An acidic protein surface with a greasy patch poses a double problem: a binder must cover the nonpolar side chains without stripping neighbouring carboxylates of water and leaving them unpaired. The target here was such a protein, a Streptomyces acyl carrier protein, and the binder was a nanobody. All structures and effects below were predicted, and none rests on a binding measurement.

Target: MTRNQVLEELTPLIRELTRSAPDDIAPAHHLENDLDLDSLTQMDLVSSLERHFSIKVLDAELTGLHTVGDLVDLVVGKV

Starting nanobody, numbered sequentially along the chain: QVQLQESGGGLEQAGDSLRLSCAASGLTSDFTISGWFRQAPGKEREFVAYINEFGDRTYYTNSVKGRFTISRDNAKNTVYLQMNSLKPEDTAVYYCARRGEPRGYRSAREGFYWGQGTQVTVSS

Structure prediction before any mutation:
Amino acid sequence: MTRNQVLEELTPLIRELTRSAPDDIAPAHHLENDLDLDSLTQMDLVSSLERHFSIKVLDAELTGLHTVGDLVDLVVGKV
Amino acid sequence: QVQLQESGGGLEQAGDSLRLSCAASGLTSDFTISGWFRQAPGKEREFVAYINEFGDRTYYTNSVKGRFTISRDNAKNTVYLQMNSLKPEDTAVYYCARRGEPRGYRSAREGFYWGQGTQVTVSS
Repeated sequence: MTRNQVLEELTPLIRELTRSAPDDIAPAHHLENDLDLDSLTQMDLVSSLERHFSIKVLDAELTGLHTVGDLVDLVVGKV
Repeated sequence: QVQLQESGGGLEQAGDSLRLSCAASGLTSDFTISGWFRQAPGKEREFVAYINEFGDRTYYTNSVKGRFTISRDNAKNTVYLQMNSLKPEDTAVYYCARRGEPRGYRSAREGFYWGQGTQVTVSS
């Protein structure tokens, strides 16, 4: 899958967890600062993307996830 | 109103074990994720552990993986943190956090609640 394909499928997962998202969710958006996702909700998002993309995310891979682009890169690296 | 009550904190020696509990009351939701956070003196609050609504998915911060176990008892609406092989760097105030049901009227922002914290102190 391309980065854009992953972003398009990730966008509705993000929107289920926040009402503060901008209309165009972009790779540069910060998960907490721009999307109002606290650390616990970010873990729930990671669990949701595991189910959606049929991938496994290791606990060690959770560090460094700050932006939407970081999530896209994580998924691209596993599909 | 949602109320979270943490208990089980205390003073331990390195290598000891401790079990924290977080009971929730006033909740009517069947779909609630839960977690533990901690804040050491002079540091930012950090994520420790996550458990989903059904208890079948967990995540841990790297420094506690293999030593701490999060679990939940839905019948008691309680979340636990079993802390084994304690280290002095585990010294912190531990907070329970819970997100309300994502469906319905309440947003994720409005449904996010913290407990008051319980002190864990580990001496070498």

Initially, the binder's framework residues Phe37 and Phe47 covered the target's Leu40 and Met43, respectively. Its CDR2 residues Tyr50 and Tyr59 flanked that methionine, while Arg99 of CDR3 paired with the target's Asp44. Every substitution was made in the binder, and each mutant was compared with the baseline, the best design so far.

With lysine in place of Tyr50 and isoleucine in place of Tyr59, predicted binding was weaker than in the baseline. Both rings had touched the target's Met43, with hydrogen bonds to its Asp44 and Glu50, respectively. No reliable pose emerged, but the new side chains plausibly could not do both jobs.

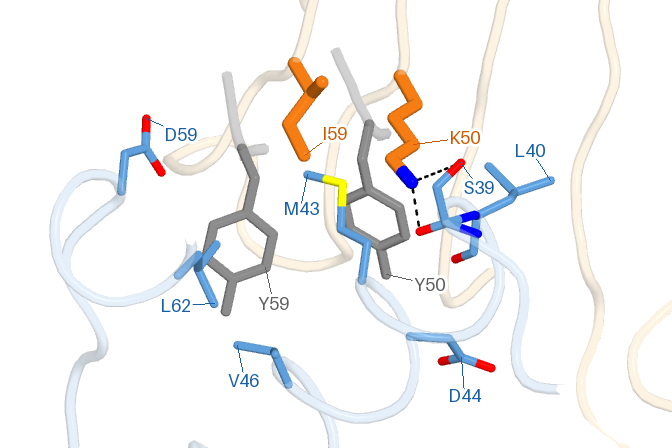
Lysine 50 and isoleucine 59 near the target's Met43 and Asp44, with old side chains gray, new ones orange and target residues blue. Throughout, dashed lines are the polar contacts of just the one model drawn; the text goes by what most predictions agree on, which may be fewer bonds.

Per the model, leucine in place of Ala97 and isoleucine in place of Arg109, both in CDR3, probably impaired recognition. The alanine had only grazed the target's Leu40, and the arginine had no lasting partner. With the mutant's placement uncertain, the contacts offered no explanation.

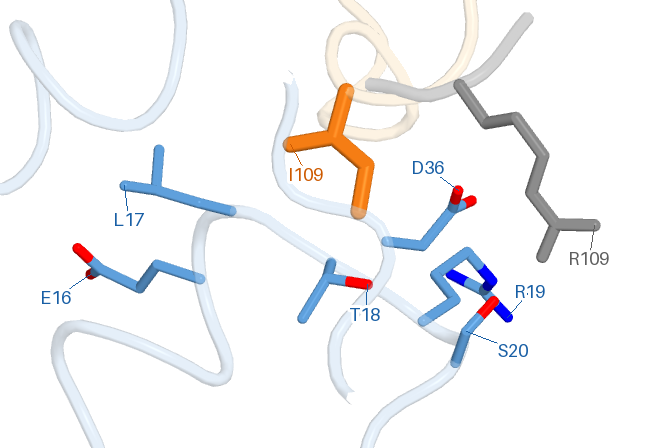
Isoleucine 109, overlaid on the earlier pose, near the target's Arg19 and Asp36.

Asparagine in place of Tyr50, with leucine in place of Ala97, probably impaired binding severely. No dependable complex was found. Asparagine can form hydrogen bonds, but may have been too short to span the target's Met43 and Asp44 as tyrosine had.

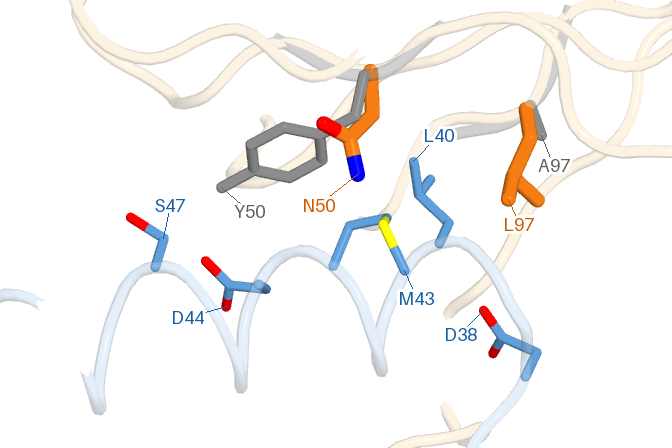
Asparagine 50 and leucine 97, overlaid on the earlier pose, near the target's Leu40, Met43 and Asp44.

The predicted effect of proline in place of Tyr50 and valine in place of Thr58 was to reduce binding. The threonine had merely brushed the target's Asp59, making the lost aromatic ring and hydroxyl the likelier cause, though the pose was unresolved.

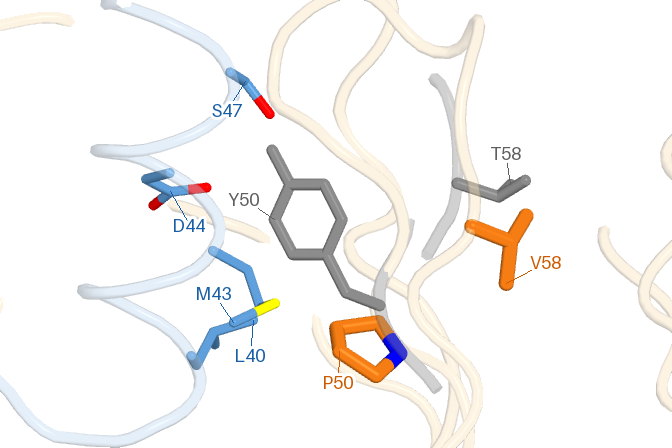
Proline 50 and valine 58, with the target's Met43 and Asp44.

With threonine in place of Ser34 in CDR1 and tryptophan in place of Tyr59, the modelled association was stronger. Position 34 stayed marginal. The indole gave up tyrosine's hydrogen bond to the target's Glu50 but bonded to its Val57 backbone, and spread beyond Met43 and Leu62 onto Val46, Ser47, Glu50 and Asp59. That broader coverage plausibly helped, and both substitutions entered the baseline.

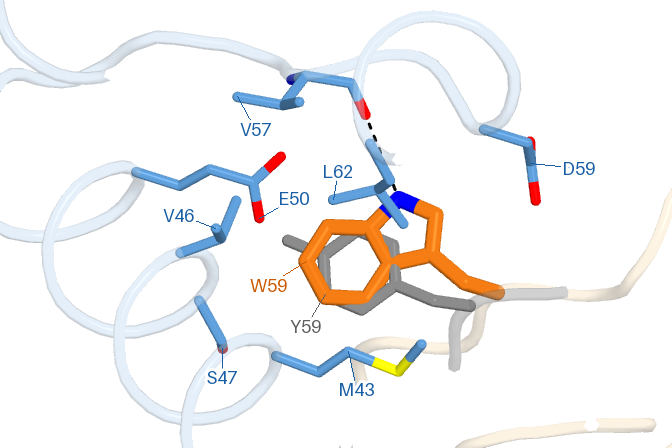
Tryptophan 59 among the target's Met43, Val46, Glu50 and Leu62.

According to the model, proline in place of Arg57 in CDR2 and tyrosine in place of Arg109 probably damaged recognition greatly. The mutant had no trustworthy pose. Arg57 had formed a salt bridge with the target's Glu50 and a hydrogen bond to its Val57 backbone, neither of which proline could supply.

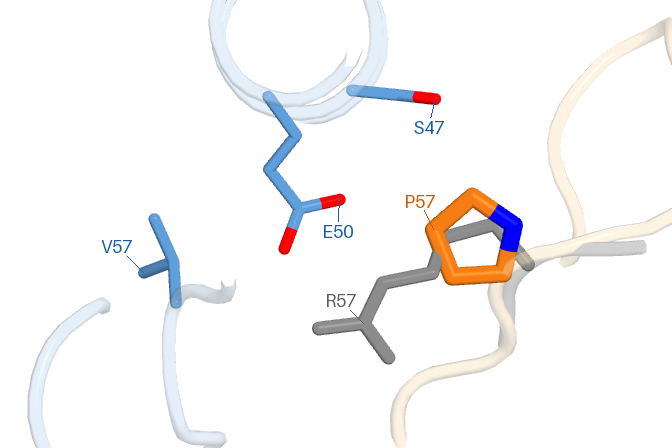
Proline 57, overlaid on the earlier pose, near the target's Glu50 and Val57.

Isoleucine in place of Gly100 in CDR3, with lysine in place of Arg109, was predicted to weaken binding sharply. The glycine's backbone hydrogen bond to the target's Asp38 vanished, and the lysine scarcely reached that residue. The binder shifted, its Ile33 meeting the target's Asp44 and its Tyr105 bonding to Arg19's backbone. Perhaps the loop could not hold its shape with a branched residue.

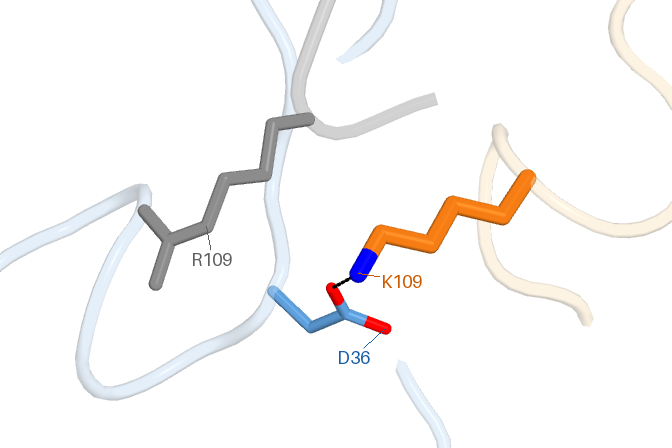
Lysine 109 near the target's Asp36, with the old binder overlaid on the new pose.

What tyrosine in place of Phe54 in CDR2 and phenylalanine in place of Trp59 did to computed binding was reduce it. Position 54 lost only a glancing touch on the target's Arg51. The smaller ring at 59 kept the target's Met43, Val46 and Leu62 but lost the polar rim and backbone hydrogen bond, which probably mattered more.

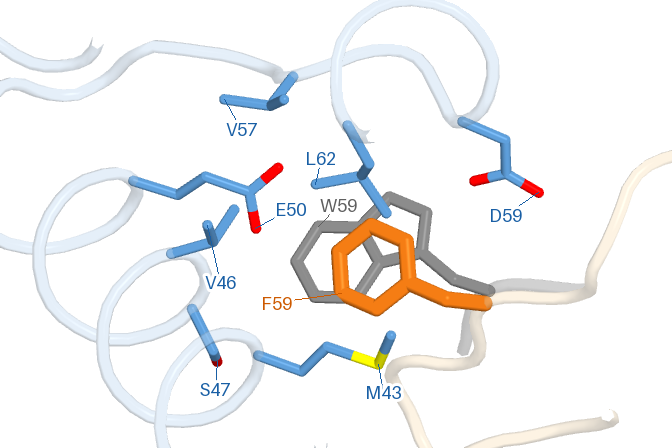
Phenylalanine 59 beside the target's Met43, Val46 and Leu62.

With valine in place of Phe54 and histidine in place of Arg98 in CDR3, predicted binding was about as strong as before. Neither original residue had done more than skim the target, and neither replacement engaged it. A salt bridge from the binder's Asp56 to the target's Arg51 disappeared at little apparent cost. The baseline was unchanged.

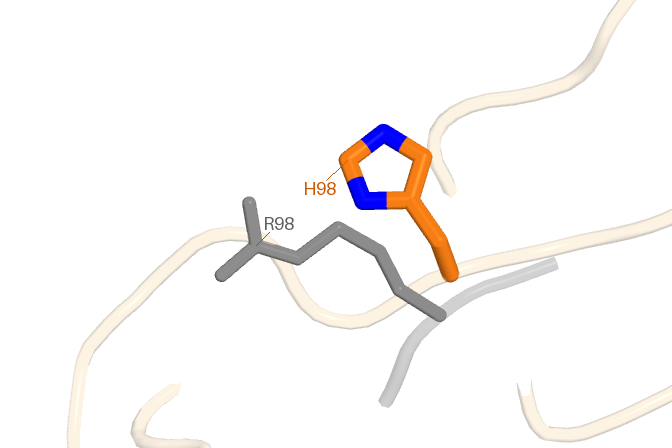
Histidine 98, with no target residue close enough to draw.

Per the model, proline in place of Arg99 and aspartate in place of Arg103, both in CDR3, probably enhanced recognition greatly. Proline surrendered the salt bridge to the target's Asp44 but rested against its Asp38 and Leu40. The aspartate found no partner, yet removed a positive charge near the target's Arg19. The binder's Ile33 also settled onto the target's Leu40 and Asp44, and its Arg106 onto Thr41. A stiffer loop and relieved repulsion could each have contributed. Both substitutions joined the baseline.

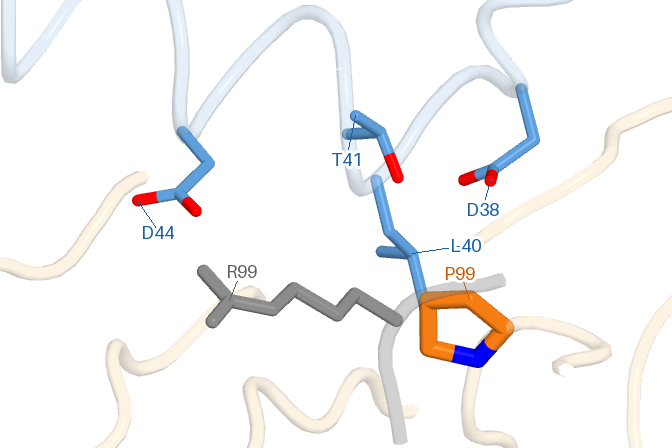
Proline 99 near the target's Asp38, Leu40, Thr41 and Asp44.

Valine in place of Trp59, with arginine in place of Ala108 in CDR3, probably impaired binding heavily. Valine reached only the target's Met43 and Leu62. The alanine had nestled against the target's Glu32 and Asp36 to Asp38, hydrogen-bonding to Asp36 through its backbone. Arginine traded those bonds and some packing for a salt bridge to Asp36, which evidently could not offset the combined losses.

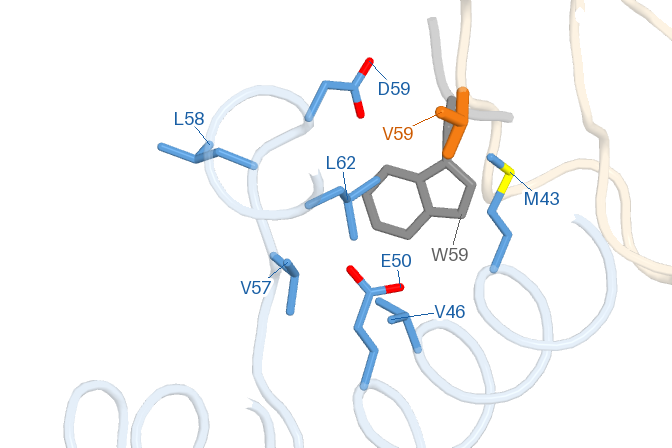
Valine 59 facing the target's Met43, Val46 and Leu62.

The computed effect of tyrosine in place of both Trp59 and Arg109 was a large drop in binding. In this baseline, Arg109 held the target's Asp36 through a salt bridge and a backbone hydrogen bond. Losing that charge along with the broad indole was a plausible cause, although no credible pose was obtained.

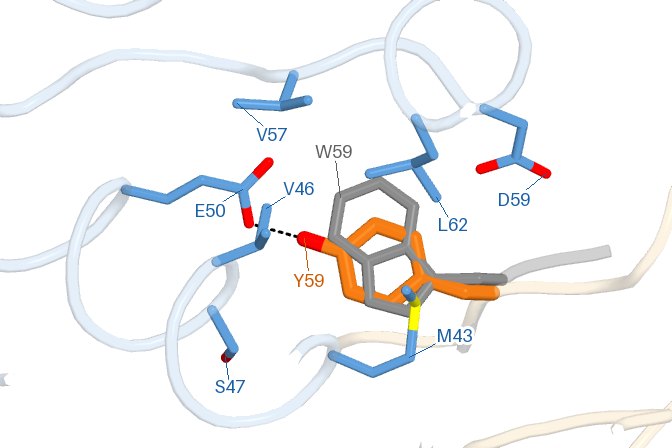
Tyrosine 59, with the target's Met43, Glu50 and Leu62.

With phenylalanine in place of Tyr50 and glycine in place of Ala108, the predicted association was much weaker. Phenylalanine still covered the target's Leu40 and Met43 but had no hydroxyl for Asp44. Glycine retained the backbone-to-backbone bond with the target's Asp36 while losing the surrounding packing. Either small deletion, a hydroxyl or a methyl, could have been costly.

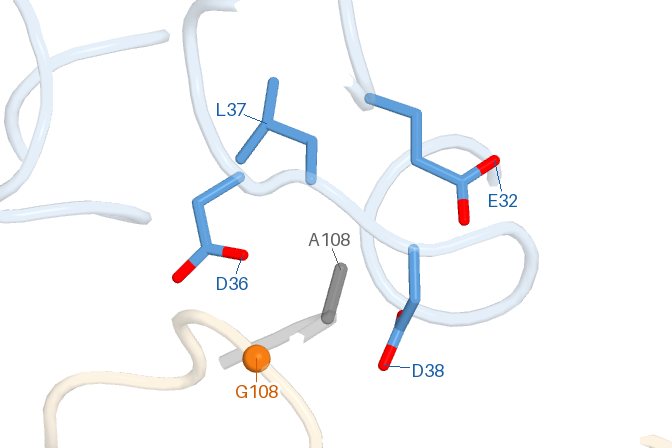
Glycine 108 beside the target's Glu32, Asp36, Leu37 and Asp38.

In the model, isoleucine in place of Phe54 and tyrosine in place of Trp59 probably impaired recognition markedly. Position 54 made no lasting contact either way. Tyrosine regained its hydrogen bond to the target's Glu50 but packed only against Met43 and Leu62, suggesting that coverage was worth more here than that bond.

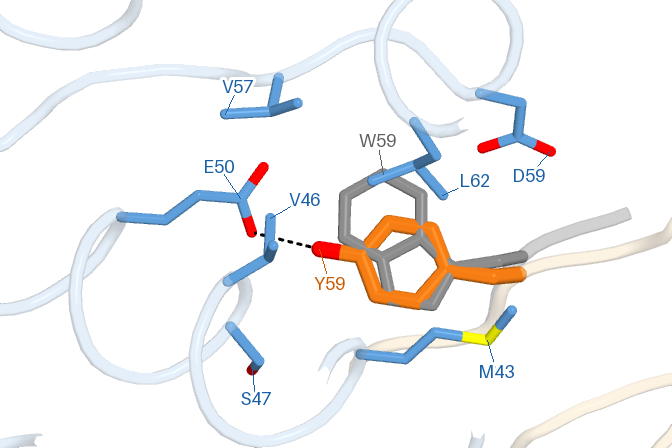
Tyrosine 59 near the target's Met43, Val46, Glu50 and Leu62.

Methionine in place of Arg106, with glycine in place of Ala108, probably cut binding steeply. Arg106 had lain against the target's Thr41 and paired with Asp44, whereas neutral methionine made only fleeting contacts. Glycine again lost the alanine's packing, so two CDR3 anchors appeared to loosen together.

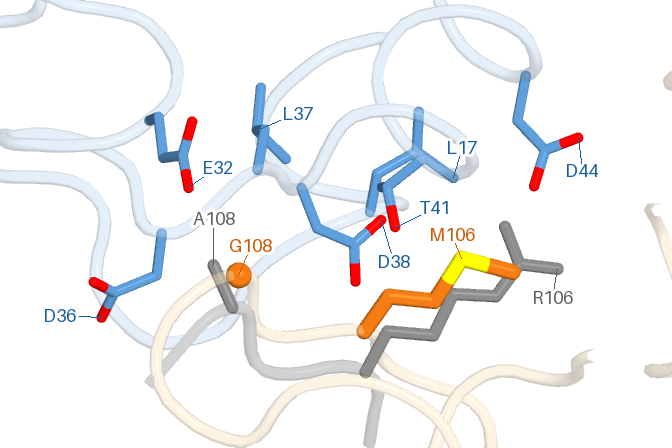
Methionine 106 and glycine 108 near the target's Asp36, Thr41 and Asp44.

What methionine in place of Tyr50 and glycine in place of Arg106 did to predicted binding was reduce it drastically. No convincing pose remained. Both original side chains had been polar partners of the target's Asp44, and neither replacement could be expected to satisfy that carboxylate.

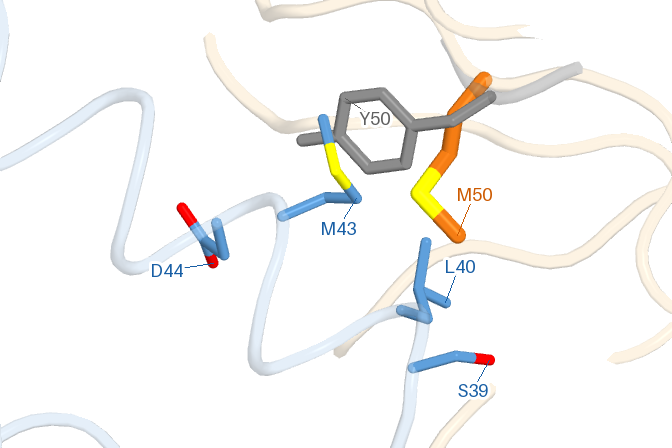
Methionine 50, with the target's Leu40, Met43 and Asp44.

With glutamate in place of both Tyr105 and Ala108, modelled binding was far weaker. The tyrosine's contact with the target's Arg19 was lost, as was the alanine's hold around Asp36. The binder shifted, and its Tyr50 and Arg106 released the target's Asp44. Repulsion from the acidic surface was a likely contributor.

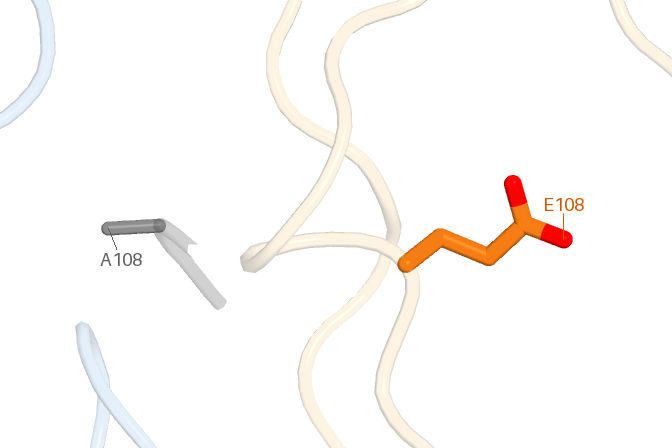
Glutamate 108, with the old binder overlaid on the new pose and no target residue close enough to draw.

Per the model, tyrosine in place of Arg57 and serine in place of Arg109 probably impaired recognition badly. In a shifted pose, tyrosine lay against the target's Met43, Ser47 and Glu50, while serine engaged nothing steadily. The new packing apparently could not replace salt bridges to the target's Glu50 and Asp36.

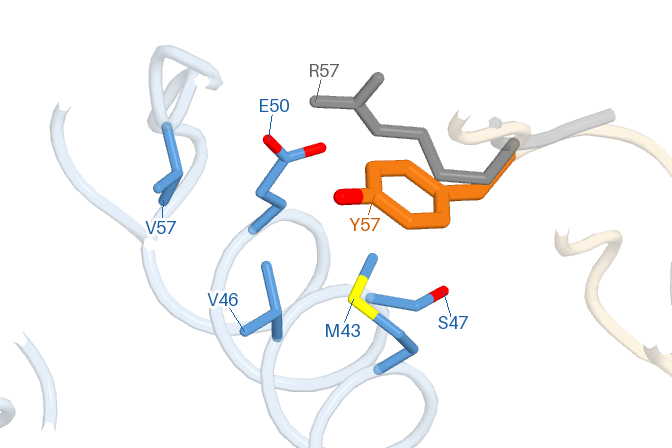
Tyrosine 57 near the target's Met43, Ser47 and Glu50.

Histidine in place of Gly35 in CDR1, with leucine in place of Glu53 in CDR2, probably impaired binding severely. The glutamate had no regular partner, and the glycine lay just within reach of the target's Leu40. A ring might have crowded that leucine, but without a reliable pose this remained conjecture.

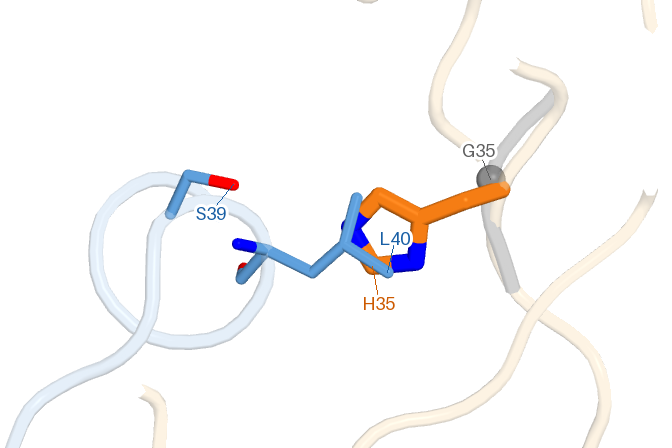
Histidine 35, overlaid on the earlier pose, near the target's Ser39 and Leu40.

The best design therefore carried Thr34, Trp59, Pro99 and Asp103. Its interface was modelled with confidence, and its predicted binding was far better than at the start.

Final sequence: QVQLQESGGGLEQAGDSLRLSCAASGLTSDFTITGWFRQAPGKEREFVAYINEFGDRTWYTNSVKGRFTISRDNAKNTVYLQMNSLKPEDTAVYYCARPGEPDGYRSAREGFYWGQGTQVTVSS

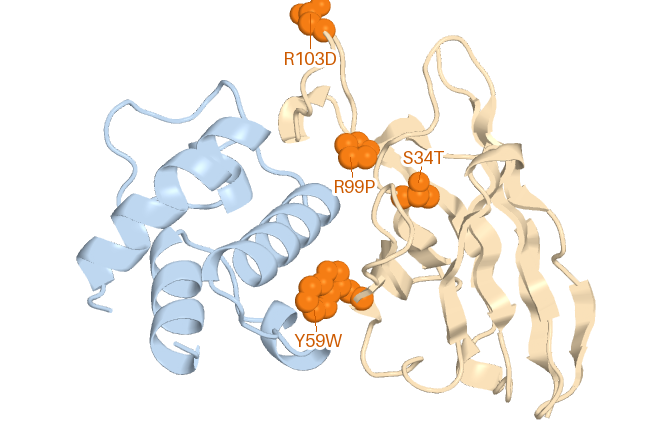
The final complex, with the target pale blue, the binder pale orange and side chains that differ from the start as orange spheres.

The predictions favored a nonpolar core ringed by partners for the target's acids. The binder's Ile33, Phe37, Pro99 and Phe112 enclosed the target's Leu40, while its Phe47, Tyr50 and Trp59 covered Met43. Position 59 did best with a broad indole, and position 50 with a ring whose hydroxyl reached the target's Asp44. Around this core, the binder's Arg57, Lys65, Arg106 and Arg109 met the target's Glu50, Asp59, Asp44 and Asp36, respectively, and a compact Ala108 fitted beside Asp36.

Because substitutions came in pairs, individual preferences remained inferences. Still, the predictions argued against smaller side chains at binder position 59, loss of the tyrosine at 50 or those salt-bridging arginines, bulk at Gly35 or Gly100, glycine or long charged residues at 108, and positive charge near the target's Arg19.